The target is an EfeO-type cupredoxin-like domain-containing protein.

Target sequence: MSIFSKNQTKKVVVNADNHGYKPDTVTFKVGKPAQLKFIPSDNMGCMNEVVSRDLNFDEKLDGKKDVTIDIPTDKPGTYNYACGMDMFHGKVVVK

Starting nanobody, numbered sequentially along the chain: QVQLVESGGGLVQAGGSLRLSCAASGYTSSIYRMGWFRQAPGKEREGVAAMRTGDGSTLYADSVKGRFTISRDKGKNTVYLQMDSLKPEDTATYYCAAELRDSSRLGSLQWGQGTQVTVSS

The two are predicted to dock like this:
Amino acid sequence: MSIFSKNQTKKVVVNADNHGYKPDTVTFKVGKPAQLKFIPSDNMGCMNEVVSRDLNFDEKLDGKKDVTIDIPTDKPGTYNYACGMDMFHGKVVVK
Amino acid sequence: QVQLVESGGGLVQAGGSLRLSCAASGYTSSIYRMGWFRQAPGKEREGVAAMRTGDGSTLYADSVKGRFTISRDKGKNTVYLQMDSLKPEDTATYYCAAELRDSSRLGSLQWGQGTQVTVSS
């Protein structure tokens, strides 16, 4: 029986030519384990760093296939992240 | 400490051009990225263009791609924003910003005072 991790892992492509983050909003169910996966593209430009004060991460994407971040889901809310220059933004919704 | 001073703003007709400058001073060896933001009255500040100092890689907002170009001098303490084909919707206060590489805090940017750009129709 295969594990249906897709509902608990959401992917975001990082691309300077497509508004930065695609999708720019991901939703996780409260109380369930969740992972956010950032996928670098060839056209990241200077978006090689993804940062969140809300979720307490700062990750470099250079040379990586992807970067996976565990998302706390114990409290419903909207949690923001952005590139290193705070120029393009994304959201994690827990509800 | 890093200080950022913008210049080059002004009034220009639609379709015209302006070149903004941002001179950095102080502990400039700590600068990892520099860029430009803008804020129009009643709107949130938005990113316009950014450049990583190490390799010169860039990032542009979709609304300005093909019209604006970020560049730097060979000393790398001054960045420029060349703004061509200006539209009335480009009217805003333009701010220079810098990300410092050795910050102990997430997402902290240093800001300039801003320079006004007004594009008349």

All structures and outcomes below are computed predictions, and none has been verified by measurement.

## Variant 1

Does Arg33Ile + Ser57Tyr retain, exceed or fall short of the starting design's binding?

Prediction: It falls far short, so the starting design remains the baseline.

Binder Arg33, in CDR1, forms a salt bridge with target Glu49, hydrogen-bonds to Asn48 and the Cys46 backbone, and rests against Met85. Binder Ser57, in CDR2, only grazes the target. The variant cannot be placed reliably. Losing arginine's polar contacts is a plausible cause, though the mutations are not tested separately.

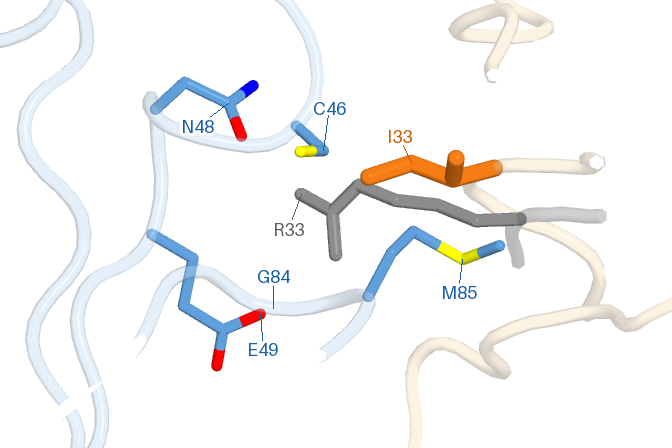
Arg33Ile, with the old side chain in gray, the new one in orange, and target residues including Cys46, Asn48 and Glu49 in blue. Here and below, any dashes link polar atoms that lie close in one sampled model; the text goes by what most predictions agree on, which may be fewer bonds.

## Variant 2

Can Glu99Thr + Leu109Asp out-bind the baseline?

Prediction: No, it falls far short.

In the baseline's CDR3, Glu99 lies against target Gly84, near the similarly charged Glu49, and Leu109 contacts target Met85. No dependable binding arrangement emerges for the variant. Aspartate may be a poor partner for the nonpolar methionine, but threonine could also contribute.

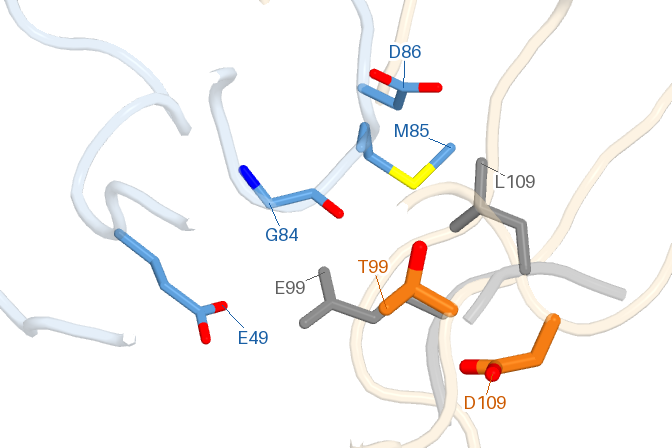
Glu99Thr + Leu109Asp overlaid on the baseline pose, near target Glu49, Gly84 and Met85.

## Variant 3

Is this binder improved by Arg33Trp + Leu109Trp?

Prediction: It appears not; binding worsens greatly.

Both original side chains touch target Met85, and binder Arg33 also pairs with target Glu49. The variant's position on the target is uncertain. Two bulky rings might crowd the methionine, and tryptophan cannot supply the salt bridge.

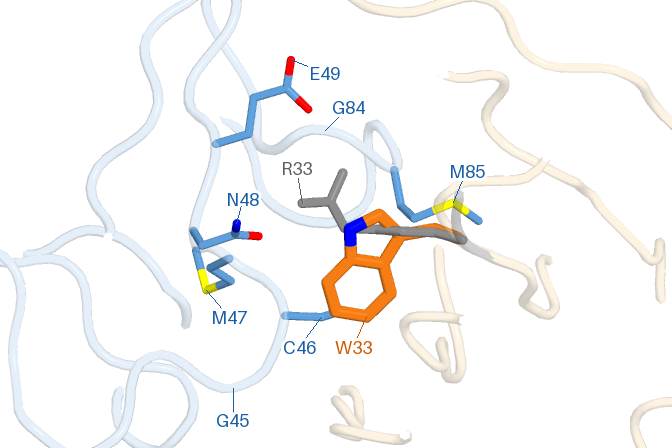
Arg33Trp overlaid on the baseline pose, among target Cys46, Asn48, Glu49 and Met85.

## Variant 4

Is Tyr32Lys + Arg33Tyr a help, a hindrance or neither for binding?

Prediction: A help. This variant becomes the baseline.

Binder Tyr32 leans on target Lys60, whereas Lys32 forms a salt bridge with target Glu49, despite Lys60's nearby positive charge. Binder Tyr33 hydrogen-bonds to target Asn48 and Glu49 while covering Cys46, Gly84 and Met85. The salt bridge thus moves one position along the binder, and an aromatic ring serves a partly polar, partly nonpolar patch. Binder Leu59 also shifts from target Ala16 and Met87 toward Met44 and Gly45, so the benefit may be spread across the interface.

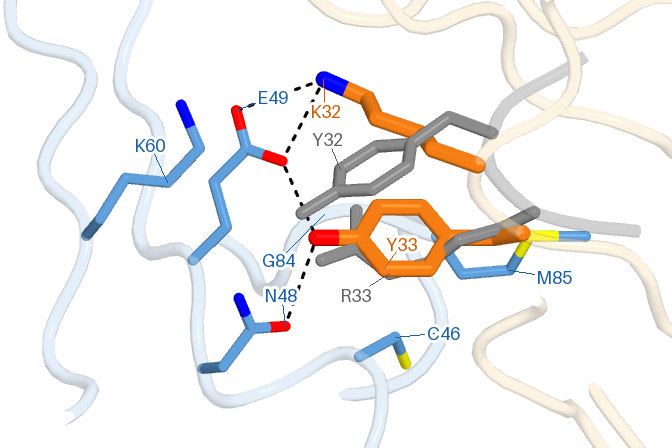
Tyr32Lys + Arg33Tyr beside target Asn48, Glu49, Lys60 and Met85.

## Variant 5

Does Lys32Pro + Tyr33Gln gain or lose affinity for the target?

Prediction: Neither; affinity is about the same, and the baseline stays.

Binder Pro32 makes no lasting contact, giving up the salt bridge to target Glu49. Gln33 still touches target Cys46 and Met85 but lacks tyrosine's hydrogen bonds, while binder Ala50 gains contact with Cys46. The contacts do not readily explain why these losses cost so little.

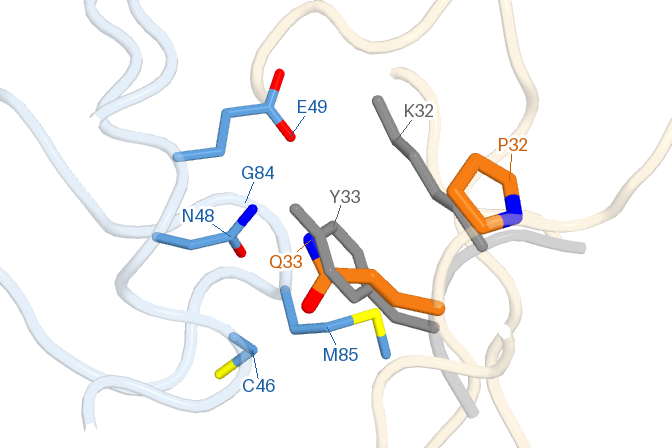
Lys32Pro + Tyr33Gln near target Cys46, Glu49 and Met85.

## Variant 6

How does Met34Val + Glu99Gln affect recognition of the target?

Prediction: Recognition improves, and both mutations join the baseline.

Binder position 34 only skims target Met85 with either side chain. Glu99 has little contact with target Gly84 in this baseline, but Gln99 hydrogen-bonds to its backbone, and binder Tyr33 settles against target Glu49. A neutral hydrogen-bond donor probably suits this acidic neighborhood better than a carboxylate does, although an indirect contribution from Val34 remains possible.

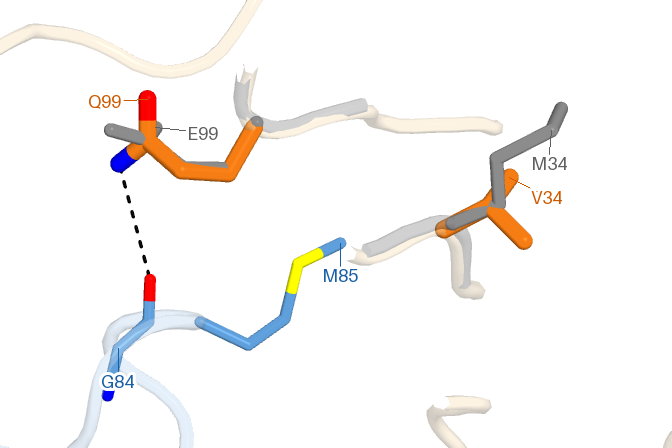
Met34Val + Glu99Gln with target Gly84 and Met85.

## Variant 7

Does Arg52His + Leu109Trp retain, exceed or fall short of the baseline's binding?

Prediction: It falls short by a wide margin.

Binder Arg52, in CDR2, runs along target Gly45 and Asn48 and forms a salt bridge with target Asp62. The shorter, mostly neutral histidine loses that bridge and hardly reaches the surface. Binder Trp109 keeps contact with target Met85 and adds Gly84. The visible losses point to position 52, without clearing the tryptophan.

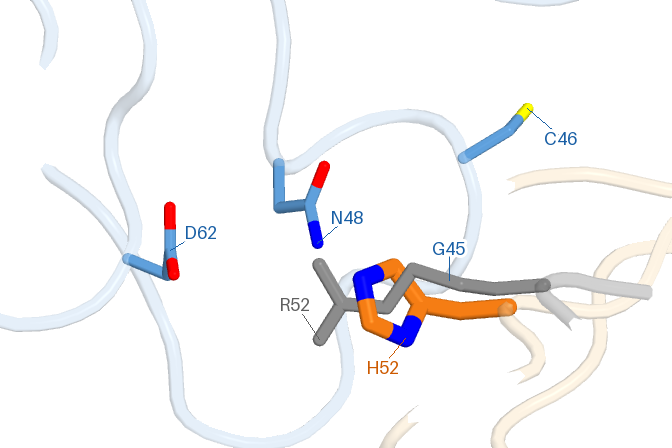
Arg52His near target Gly45, Asn48 and Asp62.

## Variant 8

Can Tyr33Leu + Arg105Lys out-bind the baseline?

Prediction: No, it does far worse.

Binder Leu33 still meets target Cys46 and Met85, but has no polar group to offer Asn48 or Glu49. In CDR3, Arg105 hydrogen-bonds to target Asn56, whereas Lys105 finds no stable partner despite carrying the same charge. A purely nonpolar residue at 33 may be ill suited to the polar edge of its site.

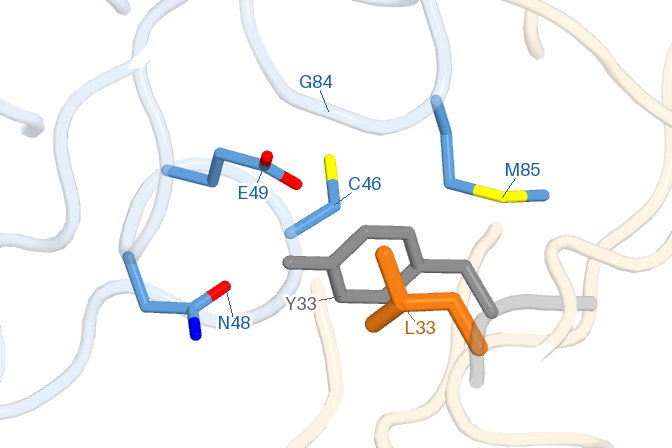
Tyr33Leu among target Cys46, Asn48, Glu49 and Met85.

## Variant 9

Is the binder improved by Tyr33Gln + Arg105Gly?

Prediction: It appears not; binding is essentially unchanged, and the baseline is kept.

Binder Gln33 touches target Cys46 and Met85 and hydrogen-bonds to the Cys46 backbone, while binder Gln99 gains a hydrogen bond to target Glu49. Gly105 gives up the bond to target Asn56. That bond seems dispensable here, which suggests that leucine is the larger problem in variant 8.

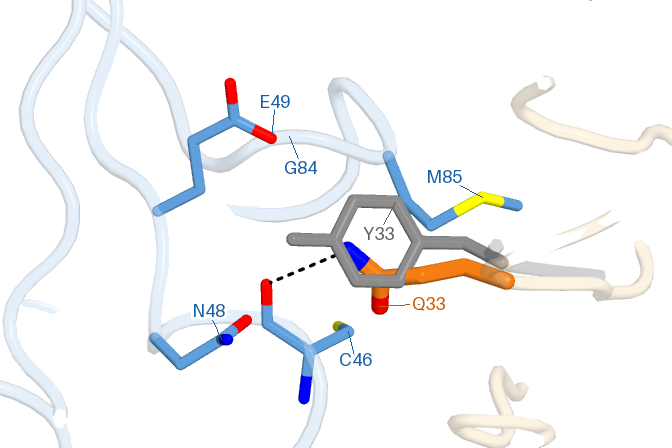
Tyr33Gln beside target Cys46, Glu49 and Met85.

## Variant 10

Is Gly35Arg + Leu106Arg a help, a hindrance or neither for binding?

Prediction: A major hindrance.

Binder Gly35 sits at the fringe of target Met85. Binder Leu106 contacts target Val51 and makes a backbone hydrogen bond with Arg53. The model finds no convincing placement for the variant. Arginine may be too large for the glycine's space, or target Arg53 may repel the new charge at 106.

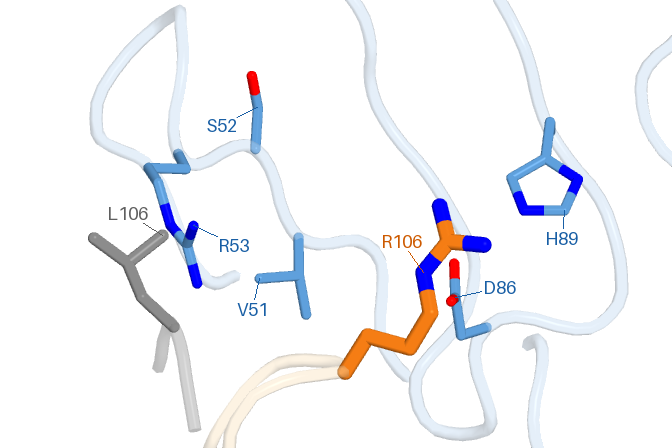
Leu106Arg overlaid on the baseline pose, near target Val51, Arg53 and Asp86.

## Variant 11

Does Tyr33Val + Leu106Gly gain or lose affinity?

Prediction: It loses a great deal of affinity.

Binder Val33 reaches target Cys46 and Met85 but abandons Asn48, Glu49 and Gly84. Gly106 loses the backbone bond to target Arg53 and most of the contact with Val51. Shrinking both side chains probably leaves the surfaces poorly matched, even though binder Phe37 and Ala50 now meet target Met87.

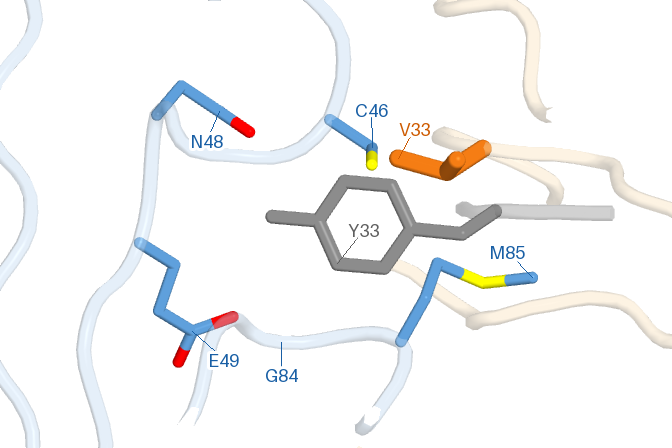
Tyr33Val with target Cys46, Asn48, Glu49 and Met85.

## Variant 12

What does Lys32Val + Tyr33Arg do to recognition of the target?

Prediction: Recognition suffers badly.

Binder Val32 drops the salt bridge to target Glu49, and the restored Arg33 takes it over while bonding to Asn48. However, tyrosine's contact with target Gly84 disappears, binder Ala50 leaves target Met85, and binder Leu59 leaves Met44 and Gly45. Charge pairing alone apparently cannot make up for the looser fit.

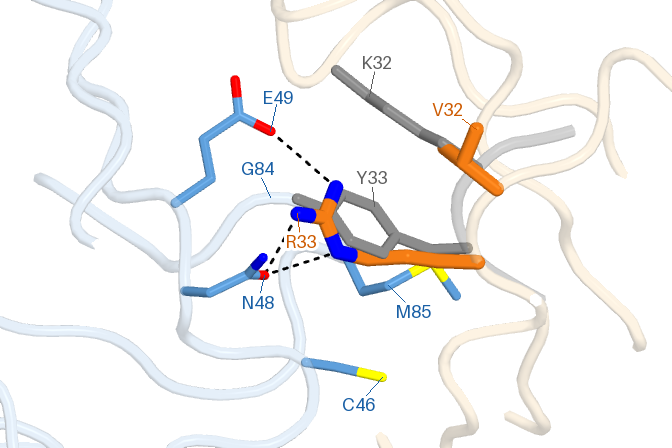
Lys32Val + Tyr33Arg near target Asn48, Glu49 and Gly84.

## Variant 13

Does Tyr33Ser + Thr58Ser match, exceed or fall short of the baseline's binding?

Prediction: It falls short.

Binder Ser33 retains only the contact with target Met85. It has a hydroxyl, as tyrosine does, but seems too short to deliver it to Asn48 and Glu49. In CDR2, Ser58 loses merely a glancing contact with target Asn43, making position 33 the likelier cause.

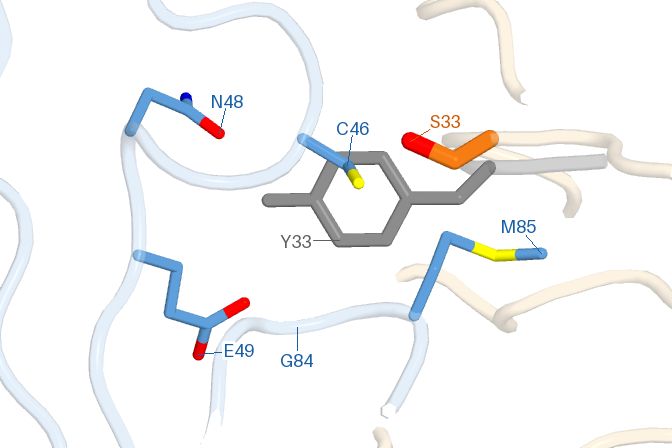
Tyr33Ser among target Asn48, Glu49 and Met85.

## Variant 14

Can Tyr33Leu + Leu59Met bind more tightly than the baseline?

Prediction: No, it falls far short.

Binder Met59 keeps leucine's contacts with target Gly45, Met47 and Phe88, trading Met44 for Cys46. Leu33 covers target Cys46, Gly84 and Met85 but again offers nothing to Asn48 or Glu49. Its poor showing with different partner mutations strengthens the case against leucine at 33.

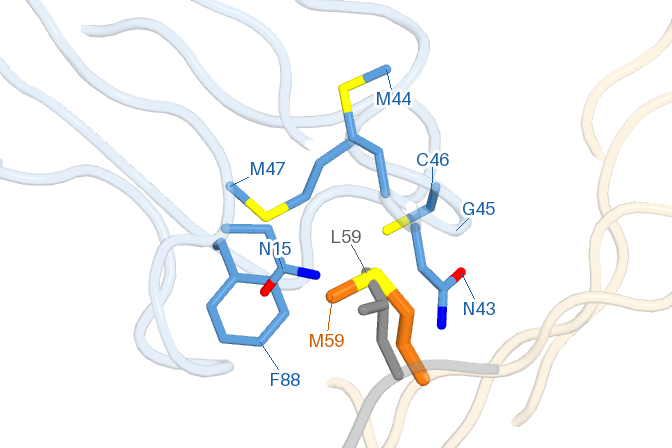
Leu59Met beside target Met44, Cys46, Met47 and Phe88.

## Variant 15

Does Tyr33Glu + Ala50Met improve the binder?

Prediction: It appears not; binding is much weaker.

In CDR2, binder Met50 extends alanine's contact with target Met85 to Cys46 and Met87. Glu33 touches target Cys46 and Met85 but loses tyrosine's hydrogen bonds. Since the similarly sized glutamine is tolerated, a negative charge near target Glu49 is a reasonable suspect. Crowding by Met50 is another.

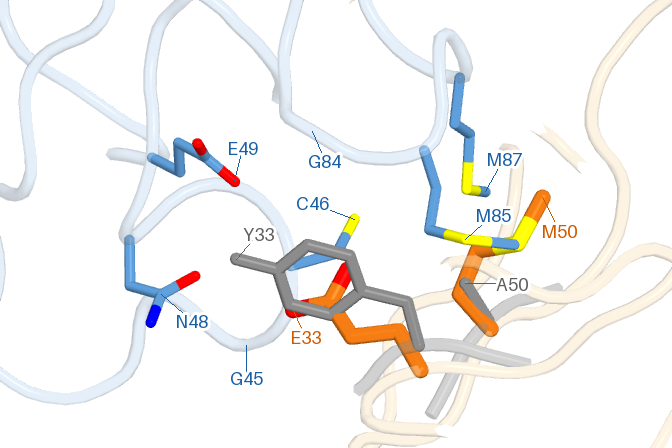
Tyr33Glu + Ala50Met with target Cys46, Glu49, Met85 and Met87.

## Variant 16

What is the verdict on Gln99Ser + Leu106Ile: a help to binding, a hindrance or neither?

Prediction: A help. Both mutations enter the baseline.

Binder Ser99 preserves the hydrogen bond to the target's Gly84 backbone with a shorter side chain. Ile106 keeps the backbone bond to target Arg53 and lies against Asn56 instead of Val51. Serine may sacrifice less flexibility on binding, or isoleucine may fit better. The contacts do not settle this, especially as binder Arg105 moves near the similarly charged target Arg53.

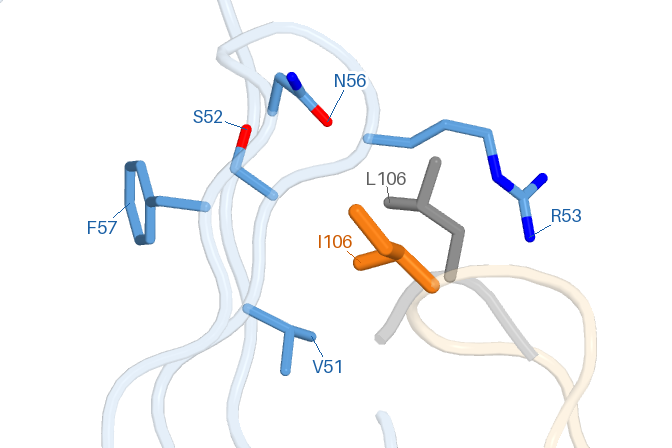
Leu106Ile near target Val51, Arg53 and Asn56.

## Variant 17

Does affinity rise or fall with Gly54Asp + Ser57His?

Prediction: Neither; it stays about level, and the baseline stands.

Binder position 54 has no persistent target contact before or after. Ser57 brushes target Asn43 and Gly45, while His57 hydrogen-bonds to Asn43. A bond at the rim of an interface may add little because it replaces bonds to water.

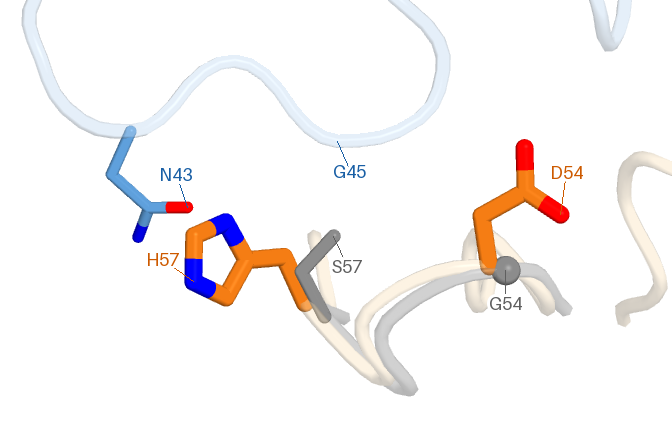
Gly54Asp + Ser57His with target Asn43 and Gly45.

## Variant 18

How well does the binder recognize its target after Arg52Phe + Ser108Lys?

Prediction: Recognition suffers.

Binder Phe52 stays against target Gly45 but loses Asn48 and the salt bridge to target Asp62. Ser108 only grazes target Arg53, and Lys108 makes no sustained contact. Together with variant 7, this suggests that arginine's reach and charge matter at 52, although neither variant isolates that position.

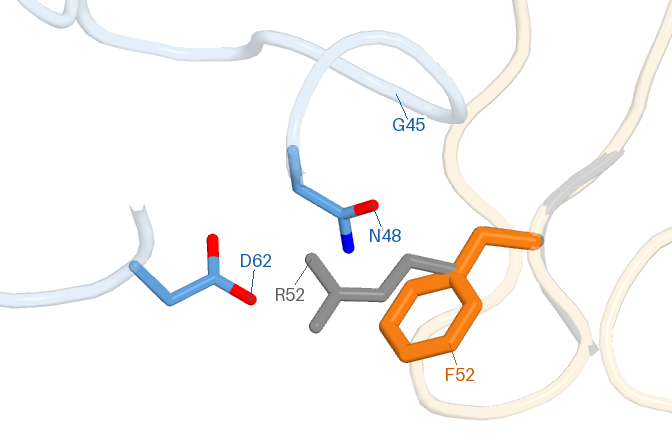
Arg52Phe beside target Gly45, Asn48 and Asp62.

## What this target wants

The best design is variant 16, carrying Tyr32Lys + Arg33Tyr + Met34Val + Glu99Ser + Leu106Ile relative to the start. It is predicted to bind far better than the starting nanobody, with moderate confidence in the modelled interface.

Final sequence: QVQLVESGGGLVQAGGSLRLSCAASGYTSSIKYVGWFRQAPGKEREGVAAMRTGDGSTLYADSVKGRFTISRDKGKNTVYLQMDSLKPEDTATYYCAASLRDSSRIGSLQWGQGTQVTVSS

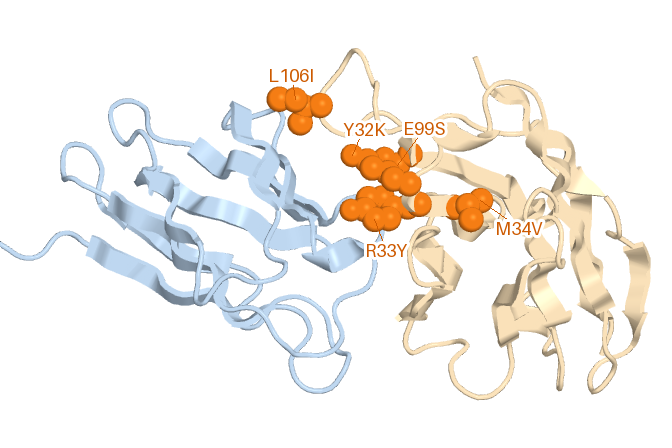
The final complex, with the target in pale blue, the binder in pale orange and side chains that differ from the start as orange spheres.

Because the mutations come in pairs, preferences at single positions are inferences. At binder position 33, the predictions favor a neutral side chain with both reach and a polar tip. Tyrosine spans target Cys46, Gly84 and Met85 while bonding to Asn48 and Glu49, and glutamine is tolerated.

Around it, they favor binder Arg52 opposite target Asp62, a neutral hydrogen-bond donor such as Ser99 for the target's Gly84 backbone, and isoleucine or leucine at 106 near target Val51, Arg53 and Asn56. Binder Lys32 complements target Glu49 but appears replaceable. The favored designs also keep nonpolar Phe37, Ala50 and Leu109 around target Met85, and Leu59 against target Met44, Met47 and Phe88. In the binder's framework, Asp62 and Lys65 bond to target His19 and Asn18 respectively, though neither position is varied.

The predictions argue against nonpolar, very small or acidic residues at 33, and against a return to arginine there. They also disfavor variants that replace Arg52, put aspartate or tryptophan at 109, put arginine at 35 and 106, or shrink 106 to glycine.